# Binder substitutions at the interface of a nanobody with Spherulation-specific family 4

The target was a Spherulation-specific family 4 protein from Micromonosporaceae.

Target sequence: MTVLLPLYVHPAVAPAAWEPDRLRGTTVVVDGHDDPAYRRVTARLAAAGVPVLGYVDLARATRPLADVLDDVEGWTGHPVGGVFLDRAPTAPSAVGPVALAVRAARRGGLSEVVLNPGTPTDPLYRRLDVGICTFEGGWPDYQRWTGAGGELGDGHLVYSVPPAQLPAARRLMTWRGAGFGLVTDRGLPHPYGGLPSRLDTLTPAG

Starting nanobody: QVQLVESGGGLVQAGGSLRLSCAASGSTSSIEFMGWYRQAPGKQRELVAAILLDGITNYADSVKGRFTLSRDNAKNTVYLQMNSLKPEDTAVYYCNVFAGRVYWGQGTQVTVSS

This is the structural model for those sequences.
Amino acid sequence: MTVLLPLYVHPAVAPAAWEPDRLRGTTVVVDGHDDPAYRRVTARLAAAGVPVLGYVDLARATRPLADVLDDVEGWTGHPVGGVFLDRAPTAPSAVGPVALAVRAARRGGLSEVVLNPGTPTDPLYRRLDVGICTFEGGWPDYQRWTGAGGELGDGHLVYSVPPAQLPAARRLMTWRGAGFGLVTDRGLPHPYGGLPSRLDTLTPAG
Amino acid sequence: QVQLVESGGGLVQAGGSLRLSCAASGSTSSIEFMGWYRQAPGKQRELVAAILLDGITNYADSVKGRFTLSRDNAKNTVYLQMNSLKPEDTAVYYCNVFAGRVYWGQGTQVTVSS
């Protein structure tokens, strides 16, 4: 299981969170392809062998496709291995525009693509051969979730985990067959605004 | 190390019942989660029923009210009582546990004829 870490805190605000030694064994999602500070940390992470995905917001398919494709293109030429397509739609009617964004990324050399609908999608999205986050939510909801609509190898993003329960949350995620994901004790409204309080949760589960 | 032995599968008419068993042996004191998954032809493996943290029990919506998960801690055995079986329940049923790592049983076939 790979750790996927959305890191939505500006490098000038939290420079220590961006130190490559703290991020070893993770894949980091970085925002702001046109922000010089994010460009610098992206380059630093890539040089240290920390894989990076460029953030693109799909806004549940409410954005013009041309704007989505422009954002995807904005990551070409950065030292990122792919894109993280956030707020992905789930309905079958939206698979076409998403497929075009995936194709644009791959043609631009951004070969690793992860969709984050945060919930299971229509099965048509599986035909895109992408990583899919089929759970995103708080620890209480994760404990009640049955995995319905998810598959082995899917991504799970779990926030608001009490610090003492972070190891158990990782074990449950592993047991549910997640291929990638995150457990964090940070909570709403900004669960990805920094690192979890326990850095051992950033080490891939065995 | 944990070893899992599944039993109780077979062919049954719609509306019938089966009881699956999963006996765990070896380092069973380390077992943290236990459950049953199923996989029908051409589909992904899905959770049927599980015992999670603090004894929390989860059931897939498609089986609630028909299937009952129980555990005999003295025998380290989990049972899945399957009542009111439907053709849609036809699948290979896998026992699975977490004990420092994931262990799967070999699976037992359940076939429900219409």

All structures and binding outcomes here were computed, and none rested on experimental measurement.

## CDR1 positions 33 and 35

With p.Phe33Tyr, the nanobody was predicted to be a far poorer binder than the parent (the best design so far, here the starting one). Binder Phe33 had rested against target Arg171, Leu172 and Trp175, whereas the mutant could not be placed reliably on the target. Tyrosine adds only a hydroxyl, so the site probably lacked either room or a hydrogen-bond partner for that group.

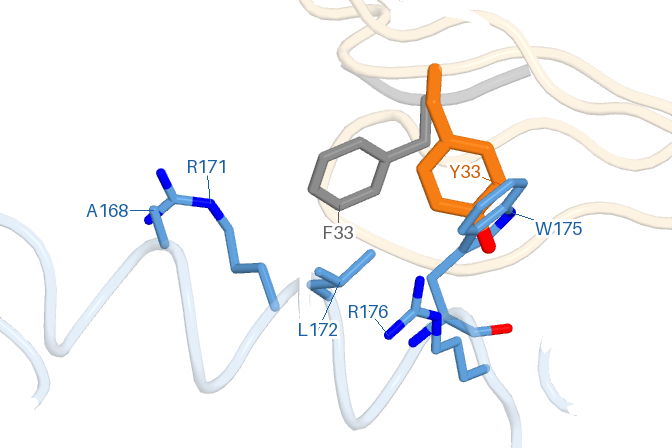
The p.Phe33Tyr change overlaid on the parent's pose near target Arg171, Leu172 and Trp175, with the old side chain gray, the new one orange and target residues blue. Only one of the repeated predictions is pictured each time, with dashes for its possible hydrogen bonds; only those that persist from model to model count as bonds in the text.

In the model, p.Phe33Leu + p.Gly35Phe appeared highly detrimental to binding. One change removed the binder ring facing target Arg171, Leu172 and Trp175, and the other added a ring where glycine had only grazed Trp175. No dependable complex emerged, and lost packing could not be distinguished from new crowding.

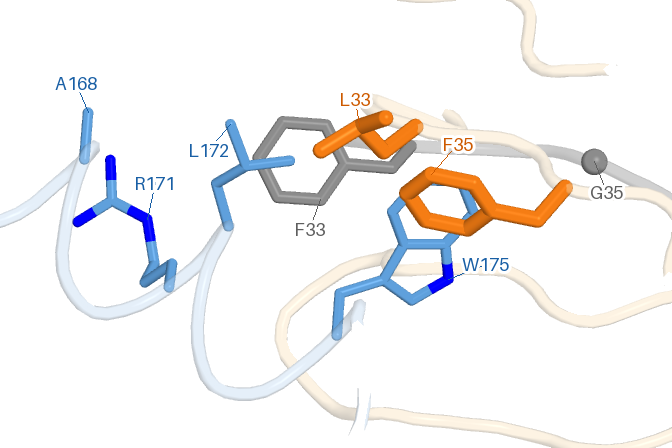
Overlay of p.Phe33Leu + p.Gly35Phe on the parent's pose, with target Arg171, Leu172 and Trp175.

## CDR3 and CDR1 beside target Trp175

The prediction for p.Asn96Leu was much weaker binding. Binder Asn96 had lain against target Trp175 and formed a hydrogen bond with it. The leucine side chain cannot make that bond, which may explain why no well-defined binding mode remained.

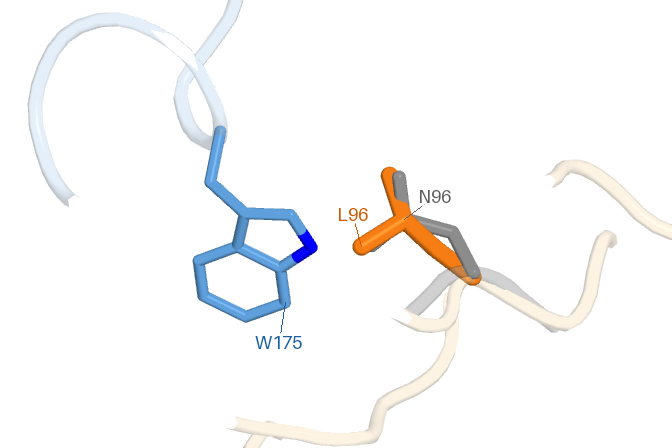
Overlay of p.Asn96Leu on the parent's pose beside target Trp175.

The p.Asn96Ser mutant's predicted affinity for the target increased. Binder Ser96 kept the hydrogen bond to target Trp175, although it lacked asparagine's packing contact in this model. A smaller polar side chain may have satisfied the indole while leaving it more room. This mutant became the parent.

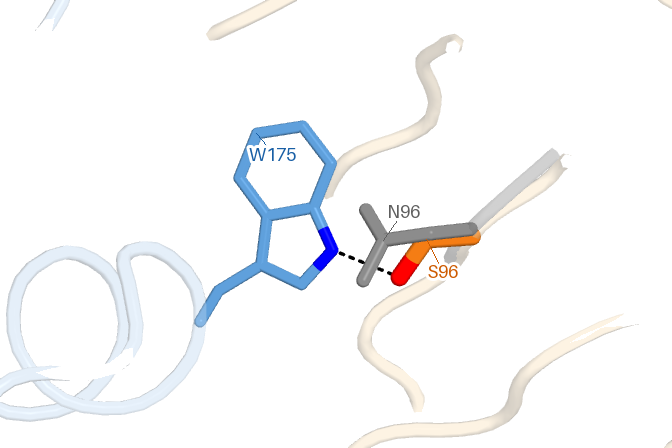
Close-up of p.Asn96Ser beside target Trp175.

Introducing p.Met34Ala + p.Phe98Tyr gave what was expected to be a better binder than the parent. Binder Tyr98 lay against target Arg171, Thr174 and Trp175, as phenylalanine had, and binder position 34 stayed at the fringe of Trp175. Elsewhere, binder Ile56 gained contact with target Gln143. The benefit could not be assigned to either change alone, and both were carried forward.

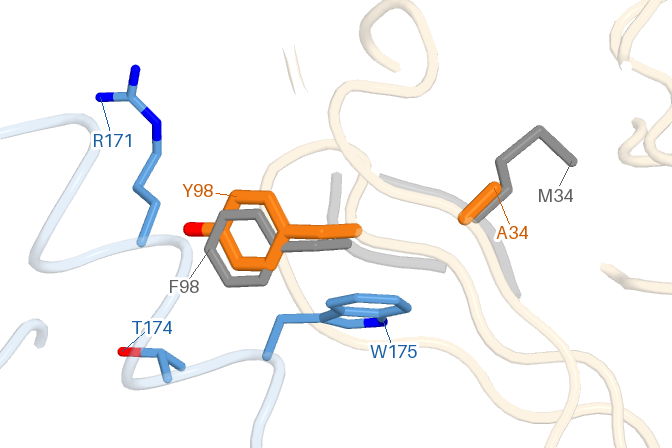
Close-up of p.Met34Ala + p.Phe98Tyr with target Arg171, Thr174 and Trp175.

The p.Gly35Val change appeared severely detrimental to modelled binding. Binder Gly35 had made only glancing contact with target Trp175, yet the valine mutant had no credible placement. The absence of a side chain probably left space for the tryptophan, a reading also consistent with the earlier mutant containing Phe35.

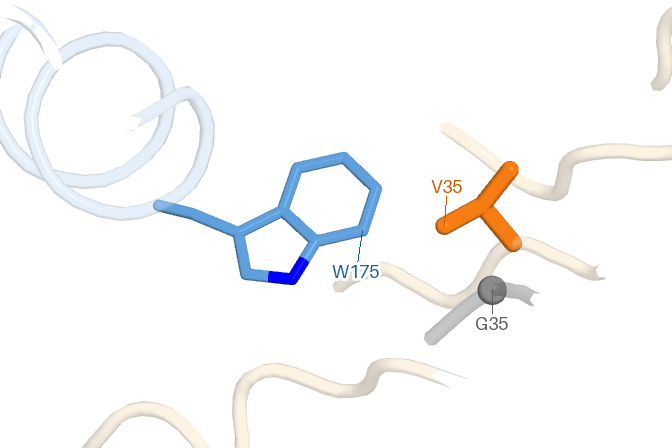
Close-up of p.Gly35Val next to target Trp175.

## Polar and hydrophobic contacts across the CDRs

According to the prediction, p.Glu32Tyr + p.Asn58Tyr would make binding far weaker. Binder Glu32 had formed a salt bridge with target Arg171, and binder Asn58 a hydrogen bond to the backbone of target Gln143. The mutant's position on the target was uncertain. Loss of the charge pair and the bulk of the new rings were both plausible causes.

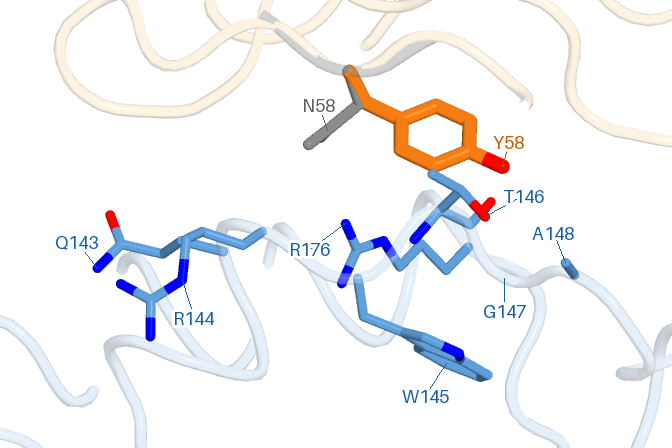
The p.Asn58Tyr change overlaid on the parent's pose near target Gln143, Arg144, Trp145 and Thr146.

The computed affinity of the p.Phe33Leu + p.Leu52Glu mutant fell sharply. In the parent, binder Phe33 and Leu52 both covered target Leu172 and Trp175, with Leu52 also reaching target Gln143. No reliable complex was obtained after the changes. Burying a carboxylate on this hydrophobic patch may have been costly, in addition to any effect of losing the ring.

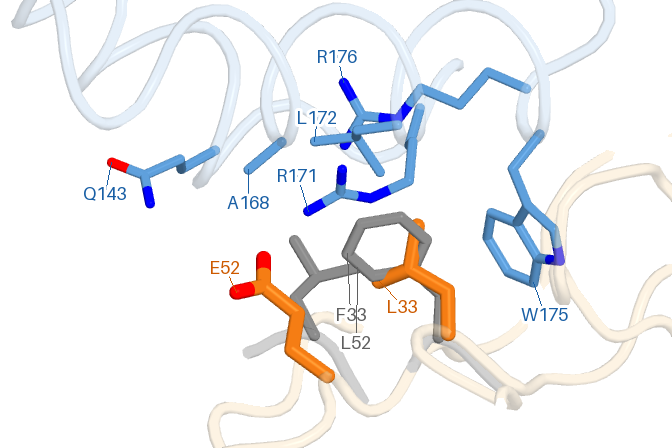
Close-up of p.Phe33Leu + p.Leu52Glu with target Gln143, Arg171, Leu172 and Trp175.

A nanobody carrying p.Phe33Gln + p.Tyr98Leu was predicted to bind much more poorly than the parent. Both original rings had contacted target Arg171 and Trp175, and without them the binder found no convincing orientation. Flat aromatic faces pack well against arginine and tryptophan, and glutamine and leucine may have been inadequate substitutes, though their effects were not separated.

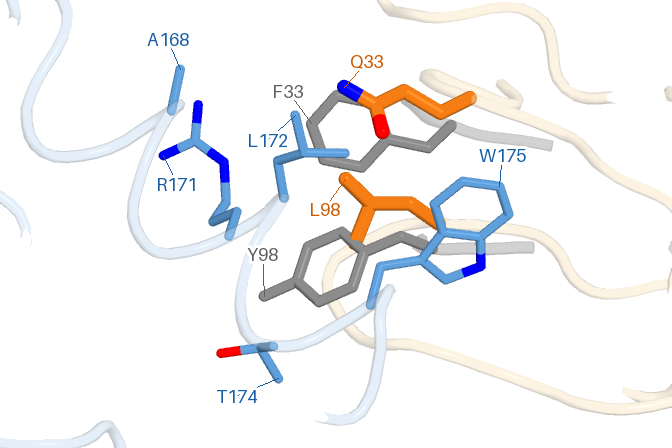
Overlay of p.Phe33Gln + p.Tyr98Leu on the parent's pose, with target Arg171, Leu172, Thr174 and Trp175.

The p.Ala34Tyr change appeared unfavorable for predicted binding. Alanine and tyrosine alike only brushed target Trp175, so the contacts did not explain the decline. An indirect effect of the larger residue on the shape of CDR1 was possible.

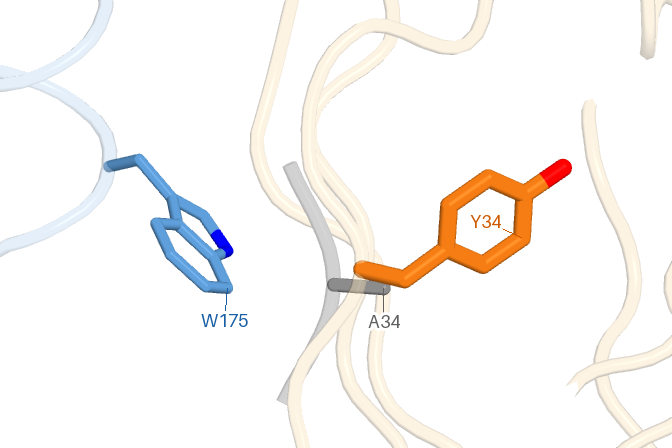
Close-up of p.Ala34Tyr near target Trp175.

As modelled, p.Leu52Ala + p.Val102Phe would weaken binding greatly. Binder Leu52 had touched target Gln143, Leu172 and Trp175, while binder Val102 had met target Thr174 and Trp175. The mutant could not be positioned with confidence. Alanine may have left a gap, phenylalanine may have crowded the target helix, or both.

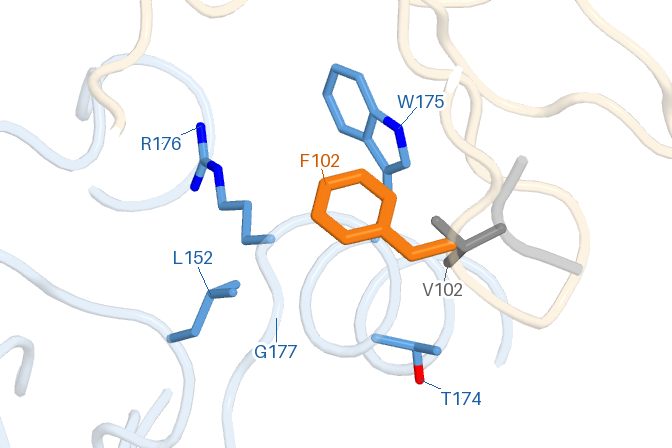
The p.Val102Phe change overlaid on the parent's pose near target Thr174, Trp175 and Arg176.

Predicted affinity dropped steeply in the p.Phe33Trp + p.Leu52Phe mutant. Both changes enlarged binder side chains that had shared target Leu172 and Trp175, and no clear bound arrangement resulted. Because hydrophobic character was retained, excess bulk was the likelier explanation.

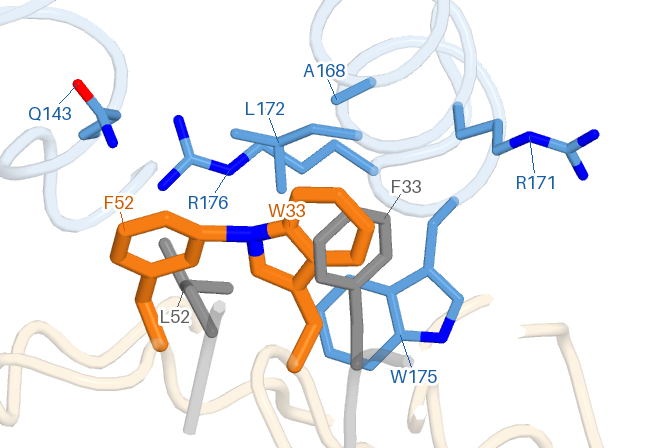
Close-up of p.Phe33Trp + p.Leu52Phe with target Gln143, Arg171, Leu172 and Trp175.

With p.Ile56Thr + p.Tyr98Phe, the nanobody was expected to be a poorer binder than the parent. Binder Phe98 retained the contacts with target Arg171, Thr174 and Trp175, but binder Thr56 did not sustain isoleucine's contact with target Gln143. Binder Leu52 also lost its packing against target Trp175. Reduced CDR2 packing could have accounted for the result, although the missing tyrosine hydroxyl could not be excluded.

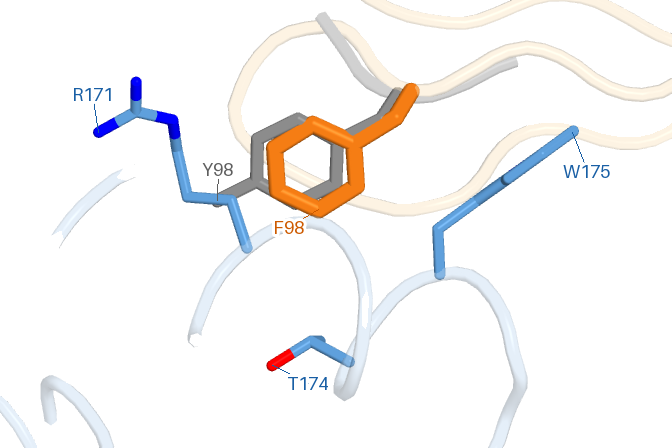
Close-up of p.Tyr98Phe with target Arg171, Thr174 and Trp175.

The pair p.Phe33Tyr + p.Ser96Glu appeared very harmful to computed binding. In the current parent, binder Ser96 both touched and hydrogen-bonded to target Trp175, which binder Phe33 also contacted. The mutant gave no trustworthy complex. Tyr33 alone had been enough to do this in the starting design, so any further cost of a long, charged residue at position 96 remained unknown.

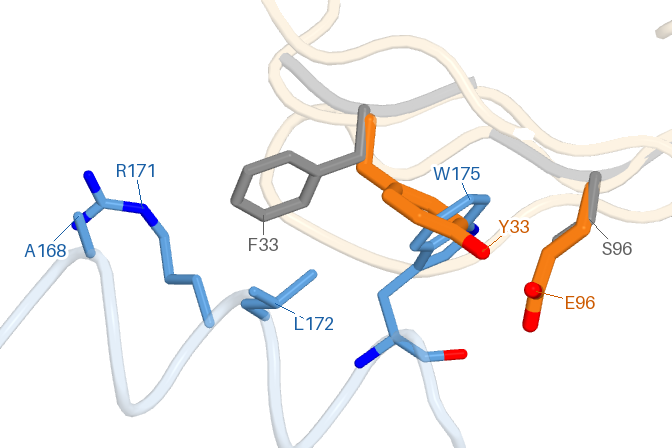
Overlay of p.Phe33Tyr + p.Ser96Glu on the parent's pose, with target Arg171, Leu172 and Trp175.

The calculation indicated that p.Phe33Leu + p.Tyr59Asp would make binding weaker. Binder Leu33 still met target Leu172 and Trp175 but no longer reached Arg171, while binder position 59 remained marginal to target Thr146. The lost arginine contact offered a reasonable explanation, but the new aspartate may also have contributed.

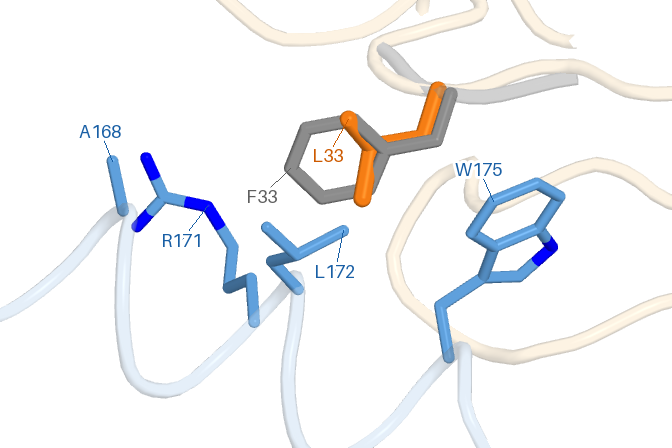
Close-up of p.Phe33Leu with target Ala168, Arg171, Leu172 and Trp175.

The p.Glu32Arg + p.Phe33Leu mutant's modelled affinity decreased drastically. Binder Glu32 and Phe33 had both engaged target Arg171, and replacing them left no dependable binding mode. Since Leu33 had been compatible with a defined complex in the preceding mutant, exchanging the salt bridge for a pair of like charges probably added to the damage.

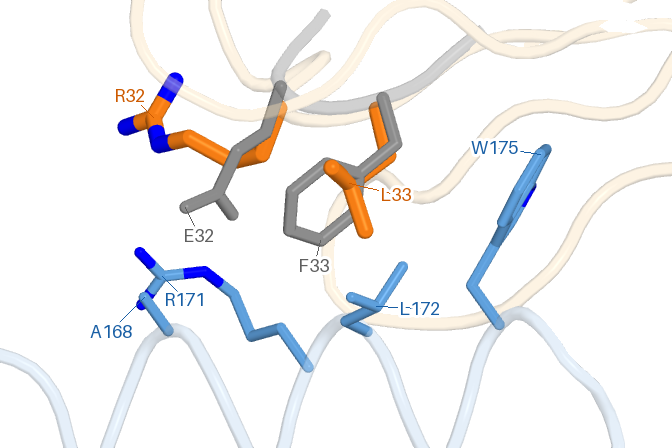
Close-up of p.Glu32Arg + p.Phe33Leu with target Ala168, Arg171, Leu172 and Trp175.

## CDR2 beside target Gln143 to Thr146

The p.Ile56Leu + p.Tyr59Phe mutant was predicted to bind about as well as the parent. Binder Leu56 preserved isoleucine's contact with target Gln143, and binder Phe59, like tyrosine, scarcely reached target Thr146. Both changes were conservative, in keeping with the unaltered contacts, and the parent was retained.

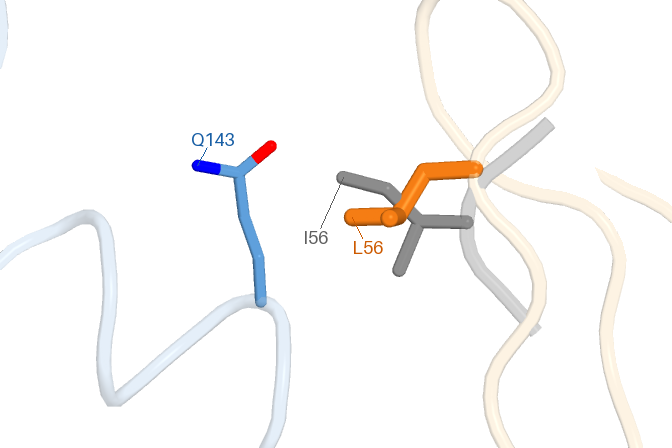
Close-up of p.Ile56Leu beside target Gln143.

The combination p.Ile56Leu + p.Asn58Leu appeared beneficial to predicted binding. Binder Leu56 again lay against target Gln143, while binder position 58 traded its hydrogen bond to the Gln143 backbone for packing against target Arg144. Binder Gln44 also regained a hydrogen bond to target Glu151 seen in the starting design. Leucine may have suited the aliphatic stretch of the arginine, and the preceding neutral result pointed toward Leu58, although that change was never tested alone. Both changes were kept.

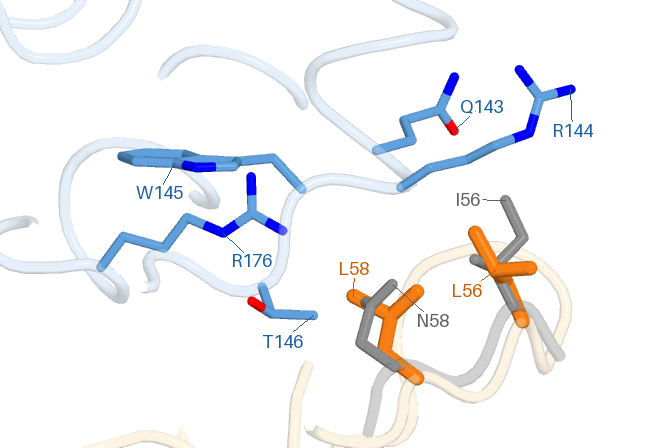
Close-up of p.Ile56Leu + p.Asn58Leu with target Gln143, Arg144, Trp145 and Thr146.

## The interface as a whole

The best design overall carried p.Met34Ala + p.Ile56Leu + p.Asn58Leu + p.Asn96Ser + p.Phe98Tyr. It was predicted to bind far better than the starting nanobody, and its interface was modelled with confidence. Positions were numbered sequentially along each chain, not by an antibody scheme.

Final nanobody: QVQLVESGGGLVQAGGSLRLSCAASGSTSSIEFAGWYRQAPGKQRELVAAILLDGLTLYADSVKGRFTLSRDNAKNTVYLQMNSLKPEDTAVYYCSVYAGRVYWGQGTQVTVSS

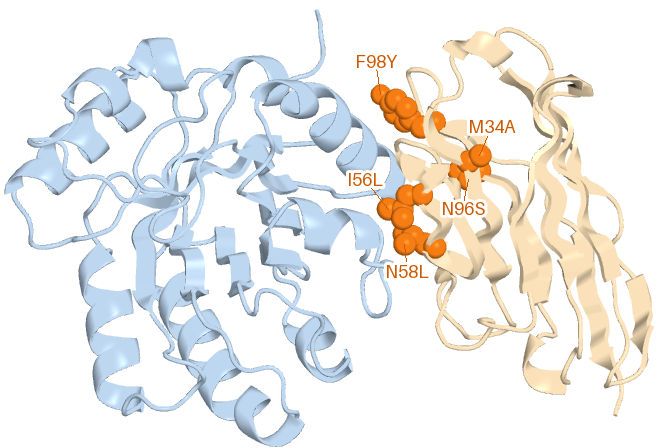
The final complex, with the target pale blue, the binder pale orange and side chains that differ from the start as orange spheres.

The predictions favored a binder that surrounded target Trp175 without crowding it. Binder Phe33, Tyr37, Ala50, Leu52, Tyr98 and Val102 supplied the packing, alongside glycine at position 35 and a small, neutral hydrogen-bonding residue at 96, where serine was the best of those tried. Target Arg171 was best served by an acidic residue at binder position 32, phenylalanine at 33 and an aromatic ring at 98.

Toward the edge, the favored design placed aliphatic residues at binder positions 56 and 58 against target Gln143 and Arg144, and kept position 34 small, although these changes were adopted in pairs. Binder Gln44, Leu47 and Leu53 also made contacts but, like Tyr37 and Ala50, were never varied.

The predictions disfavored a hydroxyl on the binder's ring at 33, tyrosine at 34, added bulk at 35 and leucine at 96. On the weaker evidence of paired changes, they also argued against removing or reversing the charge at 32, otherwise replacing Phe33, making position 52 charged, smaller or larger, and enlarging Val102.